# Substitutions in an Antibody Fv against a HigB Family Toxin

The target is a type II toxin-antitoxin system HigB family toxin from Rhodospirillales; the sequence shown may be one domain of it.

Target sequence: MRIIARKVLVDFWSRHPETEKPLKAWFDRTRKAHWQSPQDVLDVFGTAKIINAERIRFKIHGNDYRLIVAFRFDVQIAWIKFVGTHAQYDKIDAKTVDKF

Starting antibody Fv, heavy and light chains: VH: EVKLHQSGAELVNPGASVKISCKAPGYTSTDYIMEWVKQRPGHGLEWIGEIFMRGGETNYNEKFKDKATFTADTSSNTAYMQLSSLTSDDSAVYYCAKDYFGYWGQGTTVTVSS VL: DIELTQSPSSMYASLGERVTITCKASQDELSYRNWFQQKPGKSPKTLIYHDDNLQDGVPSRFSGSGSGQDYSLIISSLEFEDMGIYYCLQDSLDILTFGGGTKLELK

Predicted structure:
Amino acid sequence: MRIIARKVLVDFWSRHPETEKPLKAWFDRTRKAHWQSPQDVLDVFGTAKIINAERIRFKIHGNDYRLIVAFRFDVQIAWIKFVGTHAQYDKIDAKTVDKF
Amino acid sequence: EVKLHQSGAELVNPGASVKISCKAPGYTSTDYIMEWVKQRPGHGLEWIGEIFMRGGETNYNEKFKDKATFTADTSSNTAYMQLSSLTSDDSAVYYCAKDYFGYWGQGTTVTVSS
Amino acid sequence: DIELTQSPSSMYASLGERVTITCKASQDELSYRNWFQQKPGKSPKTLIYHDDNLQDGVPSRFSGSGSGQDYSLIISSLEFEDMGIYYCLQDSLDILTFGGGTKLELK
């Protein structure tokens, strides 16, 4: 899948260095994927949560960080919408956040 | 097969502007990225930039940020590229491409008269 | 700026020959690597996307290999219809750069 807004991952781990390896691992797995549905994503990322038909929330570095991605399975795009601490995640609306 | 249709060839004066259209089929999702590519004879392919059709967000190659302007009309599933302040260096074939270059337009030849 | 060095700039090859075209990137961070073919008077055509994925309708004699800054397009057994110009692309942090191209001609 093509992952959009990749620079935000680099910017985030520059402020949170412990997230570099987990985010690179997420990137490497996702870029090679050919997922066709939200269930295909959950089959790989068992701790992920479906937000709606397009959006999935991932856990990064255990439970410390959250990543929200909007998927367009028909065009194979994964668009990063949010990356932040668990506390920042609790303050946003996962269905509508559009920082990227 | 998705077929992209570009507007026709343009013959224009130096200093003028031109606007190229690229239309995707109406049955395709509008939640995609359109790429724009320049090809001059002897210069190969150059990436100009891209537009995110849904939000109209743009990402330009720094070399072209003062030359090209992208717009989108999601109601007609059409992307546009405007080239401004045309010079002879802008004489080229211009391509649009969809789904990360999975589908290419037929090309639009722009000729800037001397 | 990211530089993408494609080699060779031109070559001659015989039918049935194994052909290798290489690209070397000056940098690599969260990148994608693609290969294109262009025939005279035609639009470019994607052969390989995301490093090693074969585009639909592209013959299996085409493959991508390599990782990081160095990567290659391989044609396992050259056919007559494979003549044309080949381009690599690197997409590094949403900045896309084409290689200079390789003209492939029948020997």
């Amino acid at each position: 899948m093509r992952i959009i807004a990749r620079k935000v991952l680099v910017d985030f781990w520059s402020r949170h260095p412990e997230t570099e390896k987990p985010l690179k691992a997420w990137f490497d797995r996702t870029r090679k994927a050919h997922w066709q549905s939200p269930q295909d994503v959950l089959d790989v990322f068992g701790t992920a949560k479906i937000i709606n038909a397009e959006r999935i929330r991932f856990k990064i570095h255990g439970n410390d960080y959250r990543l929200i991605v909007a998927f367009r399975f028909d065009v194979q795009i994964a668009w990063i919408k949010f990356v932040g601490t668990h506390a920042q995640y609790d303050k946003i609306d996962a269905k509508t956040v559009d920082k990227f | 097969e998705v077929k992209l249709h570009q507007s026709g060839a343009e013959l224009v004066n130096p200093g003028a502007s031109v606007k190229i259209s690229c239309k995707a089929p109406g049955y395709t999702s509008t939640d995609y990225i359109m790429e724009w590519v320049k090809q001059r004879p002897g210069h190969g392919l150059e990436w100009i930039g891209e537009i995110f059709m849904r939000g109209g967000e743009t990402n330009y190659n720094e070399k072209f940020k003062d030359k090209a302007t992208f717009t989108a009309d999601t109601s007609s599933n059409t992307a546009y590229m405007q080239l401004s302040s045309l010079t002879s260096d802008d004489s080229a074939v211009y391509y649009c491409a969809k789904d990360y270059f999975g589908y290419w337009g037929q090309g639009t030849t722009v000729t800037v008269s001397s | 700026d990211i530089e993408l060095t494609q080699s060779p700039s031109s070559m001659y090859a015989s039918l049935g020959e194994r052909v290798t075209i290489t690209c070397k990137a000056s940098q690599d961070e969260l990148s994608y690597r693609n290969w294109f073919q262009q025939k005279p008077g035609k639009s470019p055509k994607t052969l390989i996307y995301h490093d090693d994925n074969l585009q639909d309708g592209v013959p299996s004699r085409f493959s991508g290999s390599g990782s990081g800054q160095d990567y290659s397009l391989i044609i396992s057994s050259l056919e007559f219809e494979d003549m044309g110009i080949y381009y690599c692309l690197q997409d590094s942090l949403d900045i896309l750069t084409f290689g200079g191209g390789t003209k492939l001609e029948l020997k």

Every structure and every verdict on binding below is computed, with no experiment behind it. Residues are numbered sequentially along each chain as shown.

## 1. Heavy-chain R54V, light-chain N53I

Heavy-chain Arg54, in CDR-H2, lies close to target Arg72, a pairing of like charges. Light-chain Asn53, in CDR-L2, makes only slight contact with target His34. The pair of substitutions is expected to leave affinity for the target about intact, and the starting design remains the running best. Neither Val54 nor Ile53 settles into a steady target contact. Elsewhere, light-chain His50 gains a hydrogen bond to the backbone of target Arg31, and light-chain Asp52 a salt bridge with target Lys32. Removing the like charge probably matters little here.

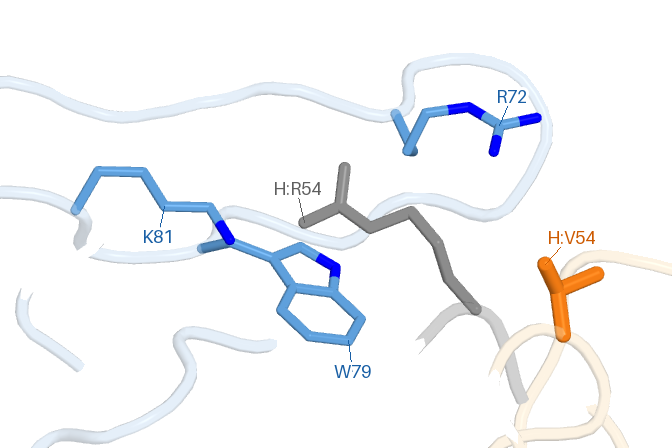
Heavy-chain R54V, old side chain gray and new one orange, with target Arg72, Trp79 and Lys81 in blue. Throughout, dashed lines are the polar contacts of just the one model drawn; some don't hold up in repeat predictions, and the text doesn't count them.

## 2. Heavy-chain Y100E, light-chain L30Q

Heavy-chain Tyr100, in CDR-H3, packs against target Arg2. Light-chain Leu30, in CDR-L1, packs against target Arg6, Leu9, Trp13 and Phe27, and its backbone hydrogen-bonds to Arg6. In silico, the two substitutions together should lower affinity for the target greatly, so neither is kept. The model places the new side chains too uncertainly for their contacts to be read. A likely contributor is Gln30, whose polar side chain suits Leu9, Trp13 and Phe27 less well than leucine does.

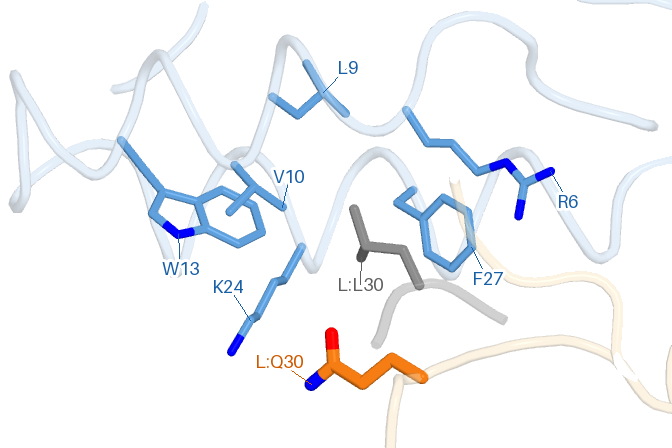
Light-chain L30Q, laid onto the earlier design's pose, with target Arg6, Leu9, Val10, Trp13, Lys24 and Phe27.

## 3. Heavy-chain D31I and Y100H, light-chain L96F

Heavy-chain Asp31, in CDR-H1, forms a salt bridge with target Arg72 and packs on it, though it also sits near the like charge of target Glu54. Heavy-chain Tyr100 packs on target Arg2, which light-chain Leu96, in CDR-L3, touches only slightly. In terms of binding the target, the three substitutions presumably make the binder far inferior to the running best, which stands. No reliable arrangement emerges for the new residues. Uncharged Ile31 cannot keep the salt bridge with Arg72, which may explain part of the loss.

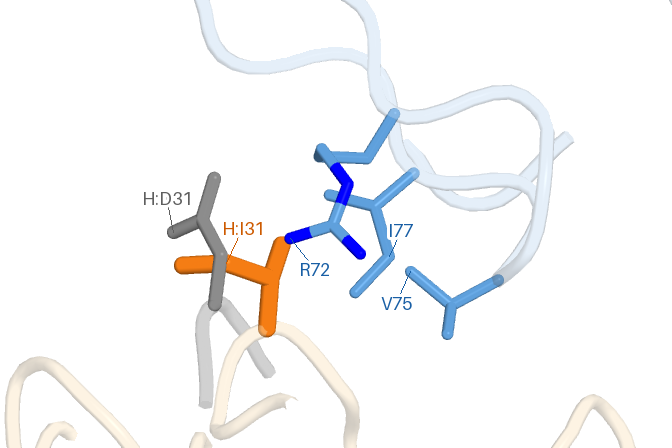
Heavy-chain D31I, with target Arg72, Val75 and Ile77.

## 4. Light-chain L30W, R33K and D91Y

Leu30 has the hydrophobic contacts described in trial 2. Arg33, also in CDR-L1, lies near the like charge of target Arg31. Asp91, in CDR-L3, forms salt bridges with target Arg2 and Arg6, and its backbone hydrogen-bonds to Arg6. When all three substitutions are introduced, the predicted complex with the target is much weaker, and the running best is unchanged. The new contacts cannot be assigned with confidence. One plausible cause is that Tyr91 brings no negative charge to the two arginines.

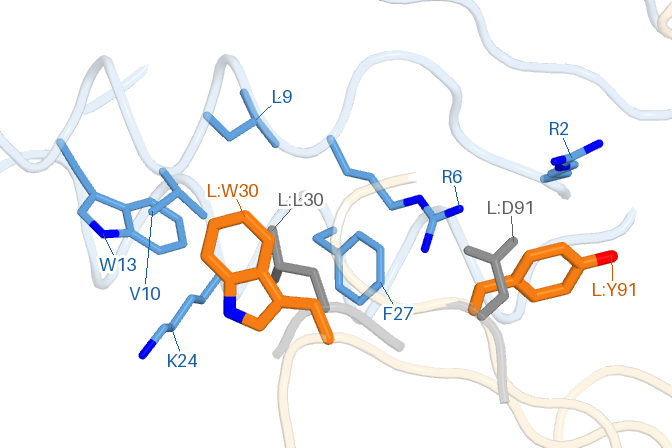
Light-chain L30W and D91Y, laid onto the earlier design's pose, with target residues including Arg2, Arg6, Trp13 and Phe27.

## 5. Light-chain L30N and D94P

Leu30 is changed again, this time along with Asp94 in CDR-L3. The Asp94 side chain forms a salt bridge with target Arg6 and a hydrogen bond to that residue's backbone. Evaluated together, the substitutions give a binder predicted to bind far more weakly than the running best, and both are dropped. The modelled pose is too unsure to show what Asn30 and Pro94 touch. Proline has no charge to pair with Arg6, a likely part of the problem, but the trial cannot separate it from the change at position 30.

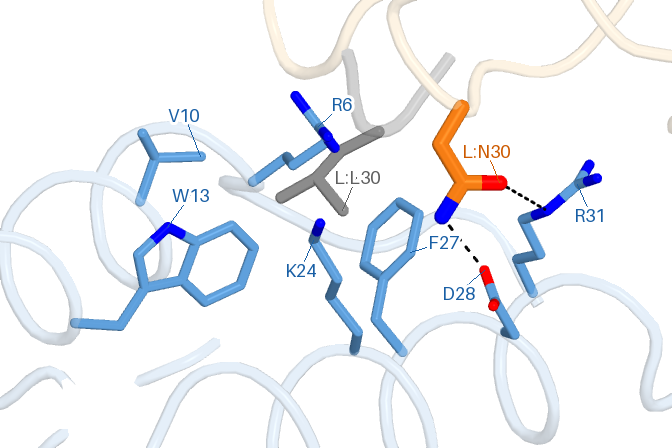
Light-chain L30N, with target residues including Arg6, Val10, Trp13, Phe27 and Arg31.

## 6. Heavy-chain S29F, light-chain D91E and D94S

Heavy-chain Ser29, in CDR-H1, has only a glancing contact with target Asp74. Light-chain Asp91 and Asp94 both engage target Arg6, and Asp91 also pairs with Arg2. If these substitutions are introduced, the predicted verdict for binding is a large impairment, and the running best stays. Glu91 keeps both salt bridges but loses the backbone hydrogen bond to Arg6, while Phe29 and Ser94 find no steady contact. Uncharged Ser94 cannot replace the salt bridge of Asp94, a probable source of the loss.

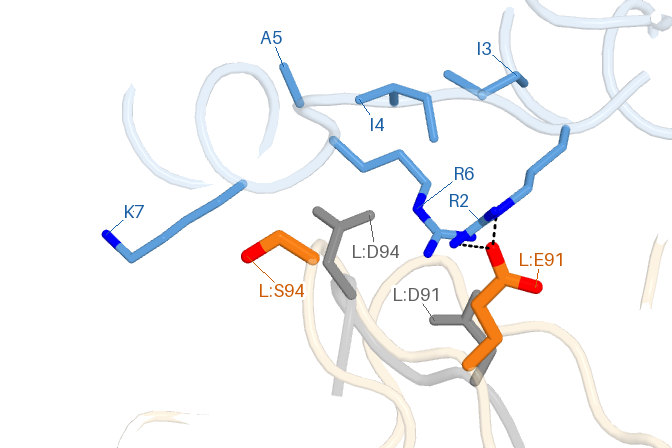
Light-chain D91E and D94S, in the trial that also carries heavy-chain S29F, with target residues including Arg2, Ile4, Arg6 and Lys7.

## 7. Light-chain D91E and D94S

The same light-chain pair is tried without S29F, again replacing two acids that meet target Arg6. The pair is expected to lower affinity for the target greatly, and the running best is retained. Glu91 packs on Arg2 and Arg6 and keeps both salt bridges, and the backbone of light-chain Ser92 gains a hydrogen bond to Arg6. Ser94 again lacks a steady contact. The large drop therefore does not need S29F, and the missing charge at position 94 remains a reasonable suspect.

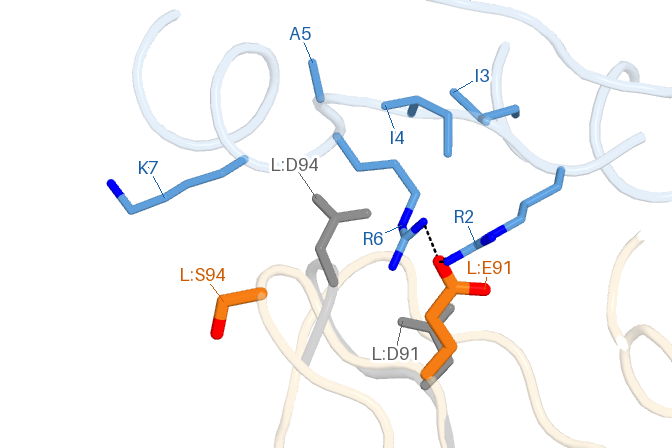
Light-chain D91E and D94S without a heavy-chain change, with target residues including Arg2, Ile4, Arg6 and Lys7.

## 8. Heavy-chain I33L, light-chain D91E

Heavy-chain Ile33, in CDR-H1, packs on target Ile4 and Ile77; light-chain Asp91 pairs with target Arg2 and Arg6. In silico, this combination should lower affinity for the target by a wide margin, and it is set aside. Leu33 keeps Ile4 but loses Ile77. Glu91 keeps its salt bridge with Arg2 and its backbone bond to Arg6, but not the salt bridge with Arg6. Heavy-chain Phe52 also loses Ile4, and light-chain Leu93 loses Arg6 and Val10. These scattered losses fit a poorer interface, though both substitutions are conservative and neither can be blamed alone.

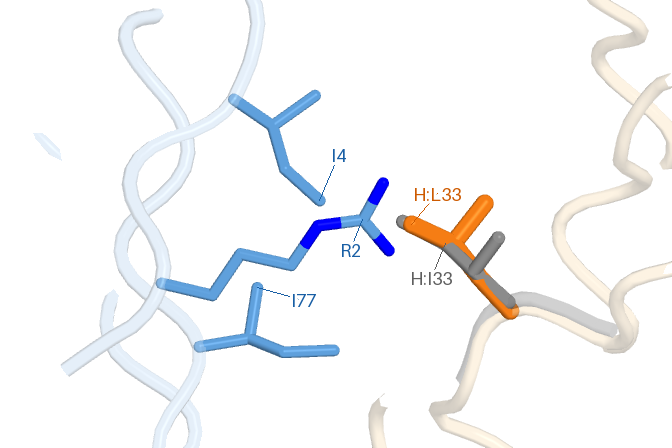
Heavy-chain I33L, with target Arg2, Ile4 and Ile77.

## 9. Heavy-chain S29Y, light-chain D91S and L93F

Heavy-chain Ser29 touches target Asp74 slightly, and light-chain Asp91 holds Arg2 and Arg6. Light-chain Leu93, in CDR-L3, packs on target Arg6, Lys7 and Val10. In terms of binding the target, the three substitutions presumably make the binder far inferior to the running best, which is kept. The new contacts are not resolved. Ser91 has no charge to offer two arginines, which probably contributes.

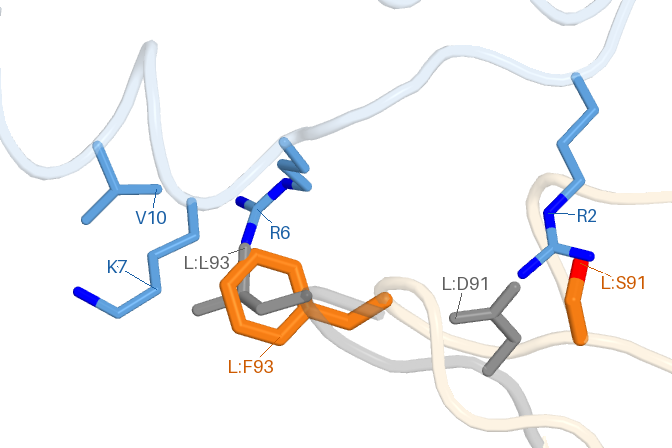
Light-chain D91S and L93F, with target Arg2, Arg6, Lys7 and Val10.

## 10. Heavy-chain E50L, light-chain Y32R and L93F

Heavy-chain Glu50, in CDR-H2, forms a salt bridge with target Arg2. Light-chain Tyr32, in CDR-L1, packs on target Arg2, Arg6, Phe27 and Arg31, and its side chain hydrogen-bonds to the backbone of Met1 and Ile3. Leu93 packs as before. When the three changes are introduced, the predicted complex with the target is far weaker, and none is carried forward. The prediction does not settle where the new side chains go. Arg32 would add positive charge among three target arginines, a likely source of repulsion.

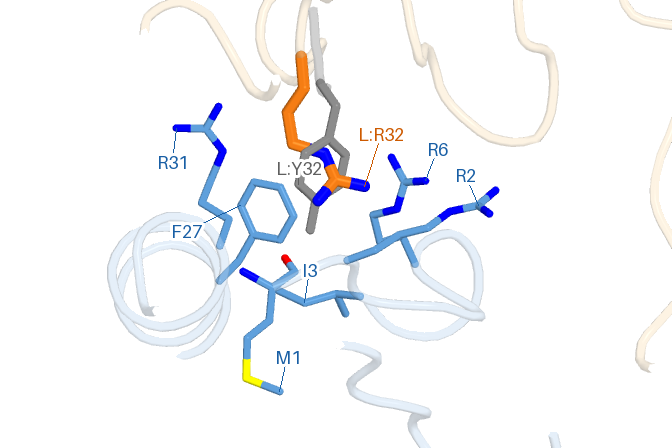
Light-chain Y32R, laid onto the earlier design's pose, with target residues including Arg2, Arg6, Phe27 and Arg31.

## 11. Light-chain Y49H and L93M

Tyr49, a framework residue, has a slight contact with target His34, while Leu93 packs on Arg6, Lys7 and Val10. Evaluated as a pair, these substitutions yield a binder predicted to bind far more weakly than the running best, which holds its place. No trustworthy view of His49 or Met93 is available. Methionine is hydrophobic like leucine, so the contacts leave the size of the drop unexplained.

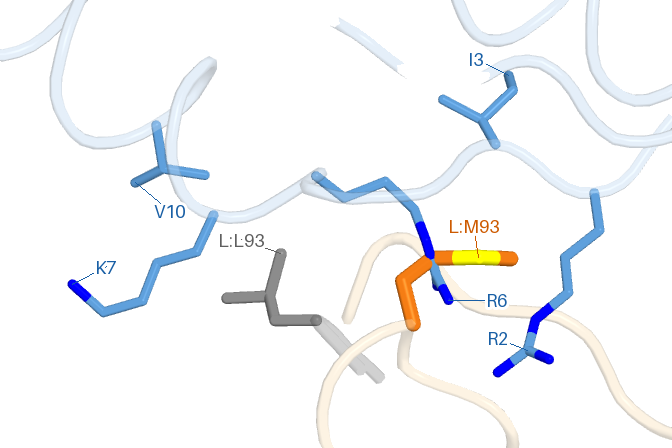
Light-chain L93M, laid onto the earlier design's pose, with target residues including Arg6, Lys7 and Val10.

## 12. Heavy-chain K98Y, light-chain L96D

Heavy-chain Lys98, in CDR-H3, has no steady target contact, and light-chain Leu96 only grazes target Arg2. If both substitutions are introduced, the predicted verdict for binding is a plain impairment, and the running best remains. Tyr98 still makes no steady contact and Asp96 still only grazes Arg2, while heavy-chain Ser29 gains a hydrogen bond to Asp74. An acid near an arginine looks favorable on charge, so these contacts do not explain the result.

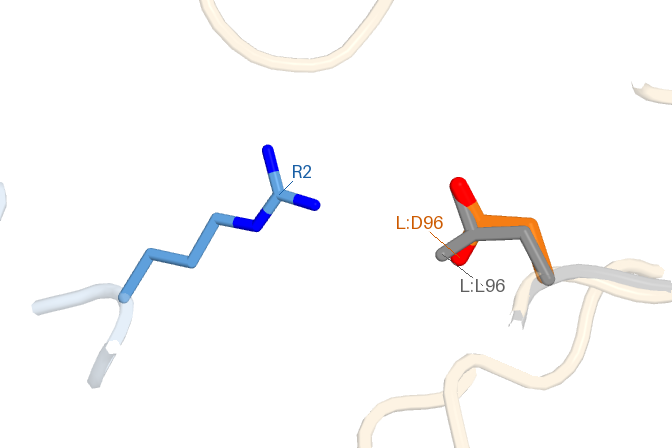
Light-chain L96D, with target Arg2.

## 13. Light-chain Y32A and D91Q

Tyr32 supplies packing and backbone hydrogen bonds, and Asp91 supplies salt bridges to target Arg2 and Arg6. The two substitutions are expected to lower affinity for the target greatly, and both are discarded. The model commits to no clear placement for either residue. Ala32 is too small to replace tyrosine's packing and Gln91 is uncharged; either loss could contribute.

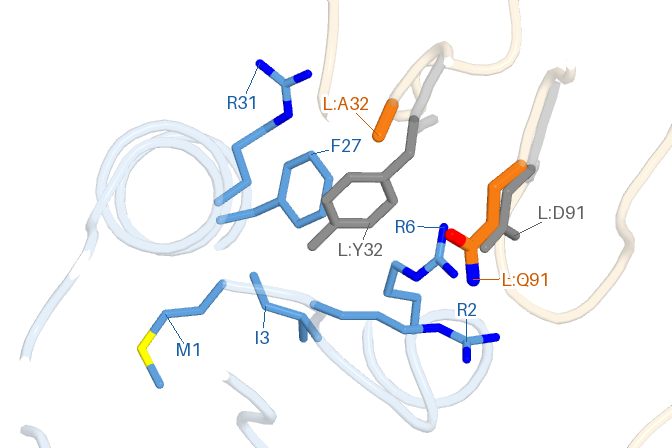
Light-chain Y32A and D91Q, laid onto the earlier design's pose, with target residues including Arg2, Arg6, Phe27 and Arg31.

## 14. Heavy-chain S29V, light-chain D51W and D91Q

Ser29 has its slight contact with target Asp74. Light-chain Asp51, in CDR-L2, forms a salt bridge with target Arg31, and Asp91 pairs with Arg2 and Arg6. In silico, the trio should lower affinity for the target severely, leaving the running best as it was. The new interface cannot be read reliably. Two acids that face arginines become uncharged, which is the likeliest chemical reason.

## 15. Heavy-chain R54L and E57D, light-chain Y32V

Heavy-chain Arg54 lies near the like charge of target Arg72, and heavy-chain Glu57, also in CDR-H2, lightly touches target Trp79. Light-chain Tyr32 makes the broad contacts given in trial 10. In terms of binding the target, these substitutions presumably make the binder far inferior to the running best, which persists. Leu54 and Asp57 have no steady contact, Val32 packs only on Arg31, and light-chain Leu93 loses Val10. Valine's side chain cannot form tyrosine's hydrogen bonds, a probable part of the loss.

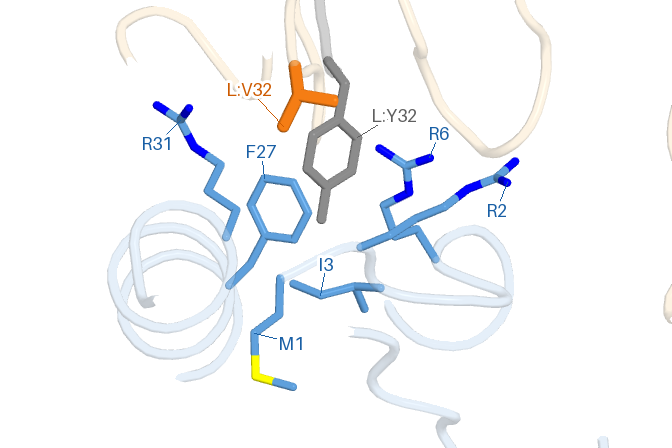
Light-chain Y32V, with target residues including Met1, Ile3, Arg6, Phe27 and Arg31.

## 16. Heavy-chain Y100H, light-chain R33Y

Heavy-chain Tyr100 packs on target Arg2, and light-chain Arg33 sits near the like charge of target Arg31. When both substitutions are introduced, the predicted complex with the target is tighter, and this design becomes the running best. His100 still packs on Arg2, while Tyr33 has no steady contact. Heavy-chain Ser29 gains a hydrogen bond to Asp74, heavy-chain Tyr32 packs on Val75, and light-chain Leu30 adds Val10. In exchange, light-chain His50 loses Arg2 and Asp94 loses its hydrogen bond to the Arg6 backbone. Removing a positive charge near Arg31 may help, but the two substitutions are not separated.

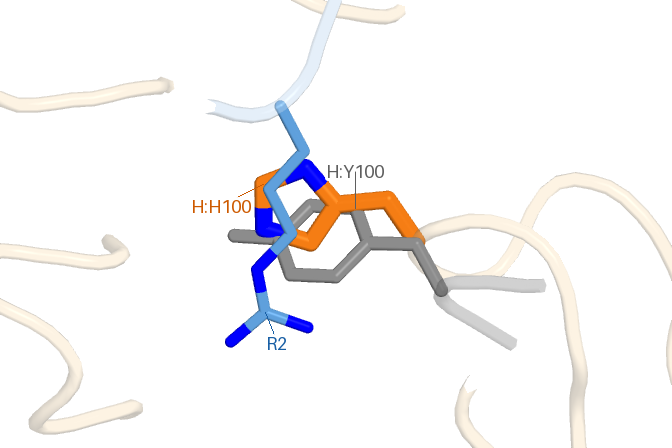
Heavy-chain Y100H, with target Arg2.

## 17. Heavy-chain E35Q and M53I, light-chain L96F

These changes are made on the design from trial 16. Heavy-chain Glu35, in CDR-H1, forms a salt bridge with target Arg2; heavy-chain Met53, in CDR-H2, has no steady contact; light-chain Leu96 grazes Arg2. Evaluated together, the substitutions give a binder predicted to bind more strongly than the running best, and all three are carried forward. Gln35 now barely meets Arg2 and Ile53 stays without steady contact, but Phe96 packs on Arg2. Heavy-chain Arg54 gains a salt bridge with target Glu54, heavy-chain Glu57 packs on Trp79, and light-chain His50 regains Arg2. Contacts from heavy-chain Ser29, Tyr32 and His100 are lost. The larger, aromatic Phe96 plausibly helps cover Arg2, though its share of the gain is unknown.

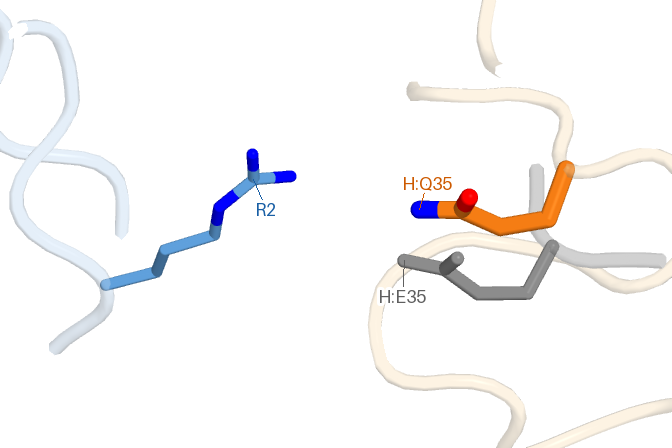
Heavy-chain E35Q, with target Arg2.

## 18. Heavy-chain D31N and E57M, light-chain D51G

In the running best, heavy-chain Asp31 packs on and forms a salt bridge with target Arg72, heavy-chain Glu57 packs on Trp79, and light-chain Asp51 forms a salt bridge with Arg31. If the three substitutions are introduced, the predicted verdict for binding is a large impairment, and the design from trial 17 stays in place. The whole pose shifts. Asn31 makes a backbone hydrogen bond to Arg72 and packs on Trp79, Met57 only brushes Ile4 and Ala5, and Gly51 has no steady contact. Heavy-chain Arg54 trades its salt bridge with Glu54 for one with Asp98. Losing two acids that pair with arginines is a likely contributor.

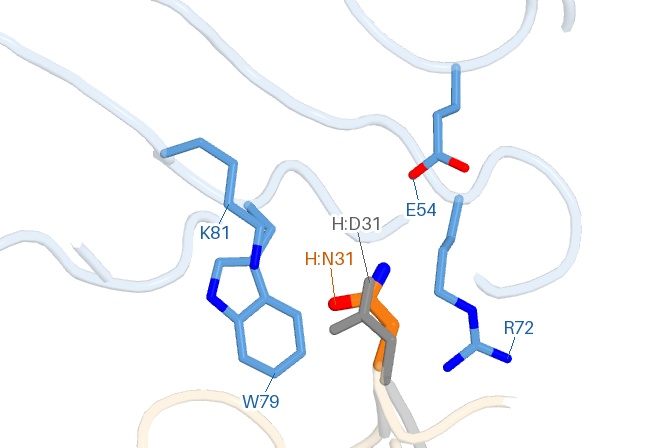
Heavy-chain D31N, the old binder laid onto the new pose, with target Glu54, Arg72, Trp79 and Lys81.

## What this target wants from a binder

The overall best is the design from trial 17, carrying heavy-chain E35Q, M53I and Y100H with light-chain R33Y and L96F. It is predicted to bind far better than the starting design.

Final antibody Fv, heavy and light chains: VH: EVKLHQSGAELVNPGASVKISCKAPGYTSTDYIMQWVKQRPGHGLEWIGEIFIRGGETNYNEKFKDKATFTADTSSNTAYMQLSSLTSDDSAVYYCAKDHFGYWGQGTTVTVSS VL: DIELTQSPSSMYASLGERVTITCKASQDELSYYNWFQQKPGKSPKTLIYHDDNLQDGVPSRFSGSGSGQDYSLIISSLEFEDMGIYYCLQDSLDIFTFGGGTKLELK

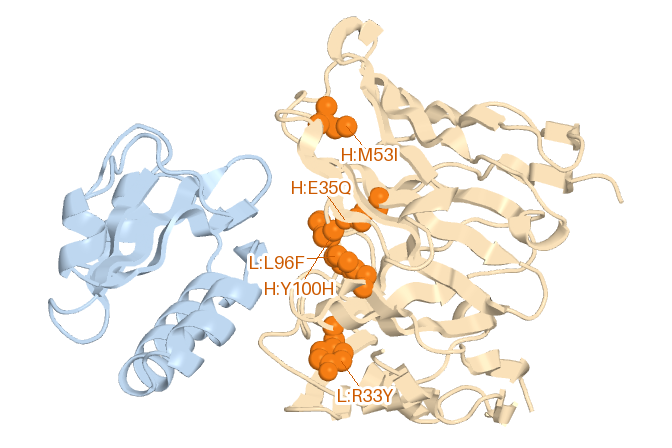
The whole final complex, target pale blue and binder pale orange, with the side chains that differ from the start as orange spheres.

The target presents several arginines, and the predictions favor acids opposite them: light-chain Asp91 and Asp94 for Arg2 and Arg6, light-chain Asp51 for Arg31, heavy-chain Asp31 for Arg72 and heavy-chain Glu50 for Arg2. Every bundle that alters one of these is predicted to be far worse, even those with glutamate at position 91. Because none was changed alone, each one's share remains uncertain. Not every acid is essential: E35Q belongs to an improving set.

Light-chain Leu30 and Leu93 favor staying leucine. Polar or larger replacements at 30, and phenylalanine or methionine at 93, appear only in bundles with large losses. Light-chain Tyr32 is best kept for its combined packing and hydrogen bonding; arginine, alanine and valine all accompany large losses. Heavy-chain Ile33 and Phe52 supply hydrophobic contact to Ile4, Ile77 and Trp79, though Phe52 was never varied.

Some positions are more open. Histidine at heavy-chain 100 and phenylalanine at light-chain 96 each appear in one failing and one improving set, so their effect depends on their companions. Tyrosine at light-chain 33 also belongs to an improving set. The predictions advise against adding positive charge beside the arginines, removing the acids that pair with them, or placing polar side chains where Leu30 packs.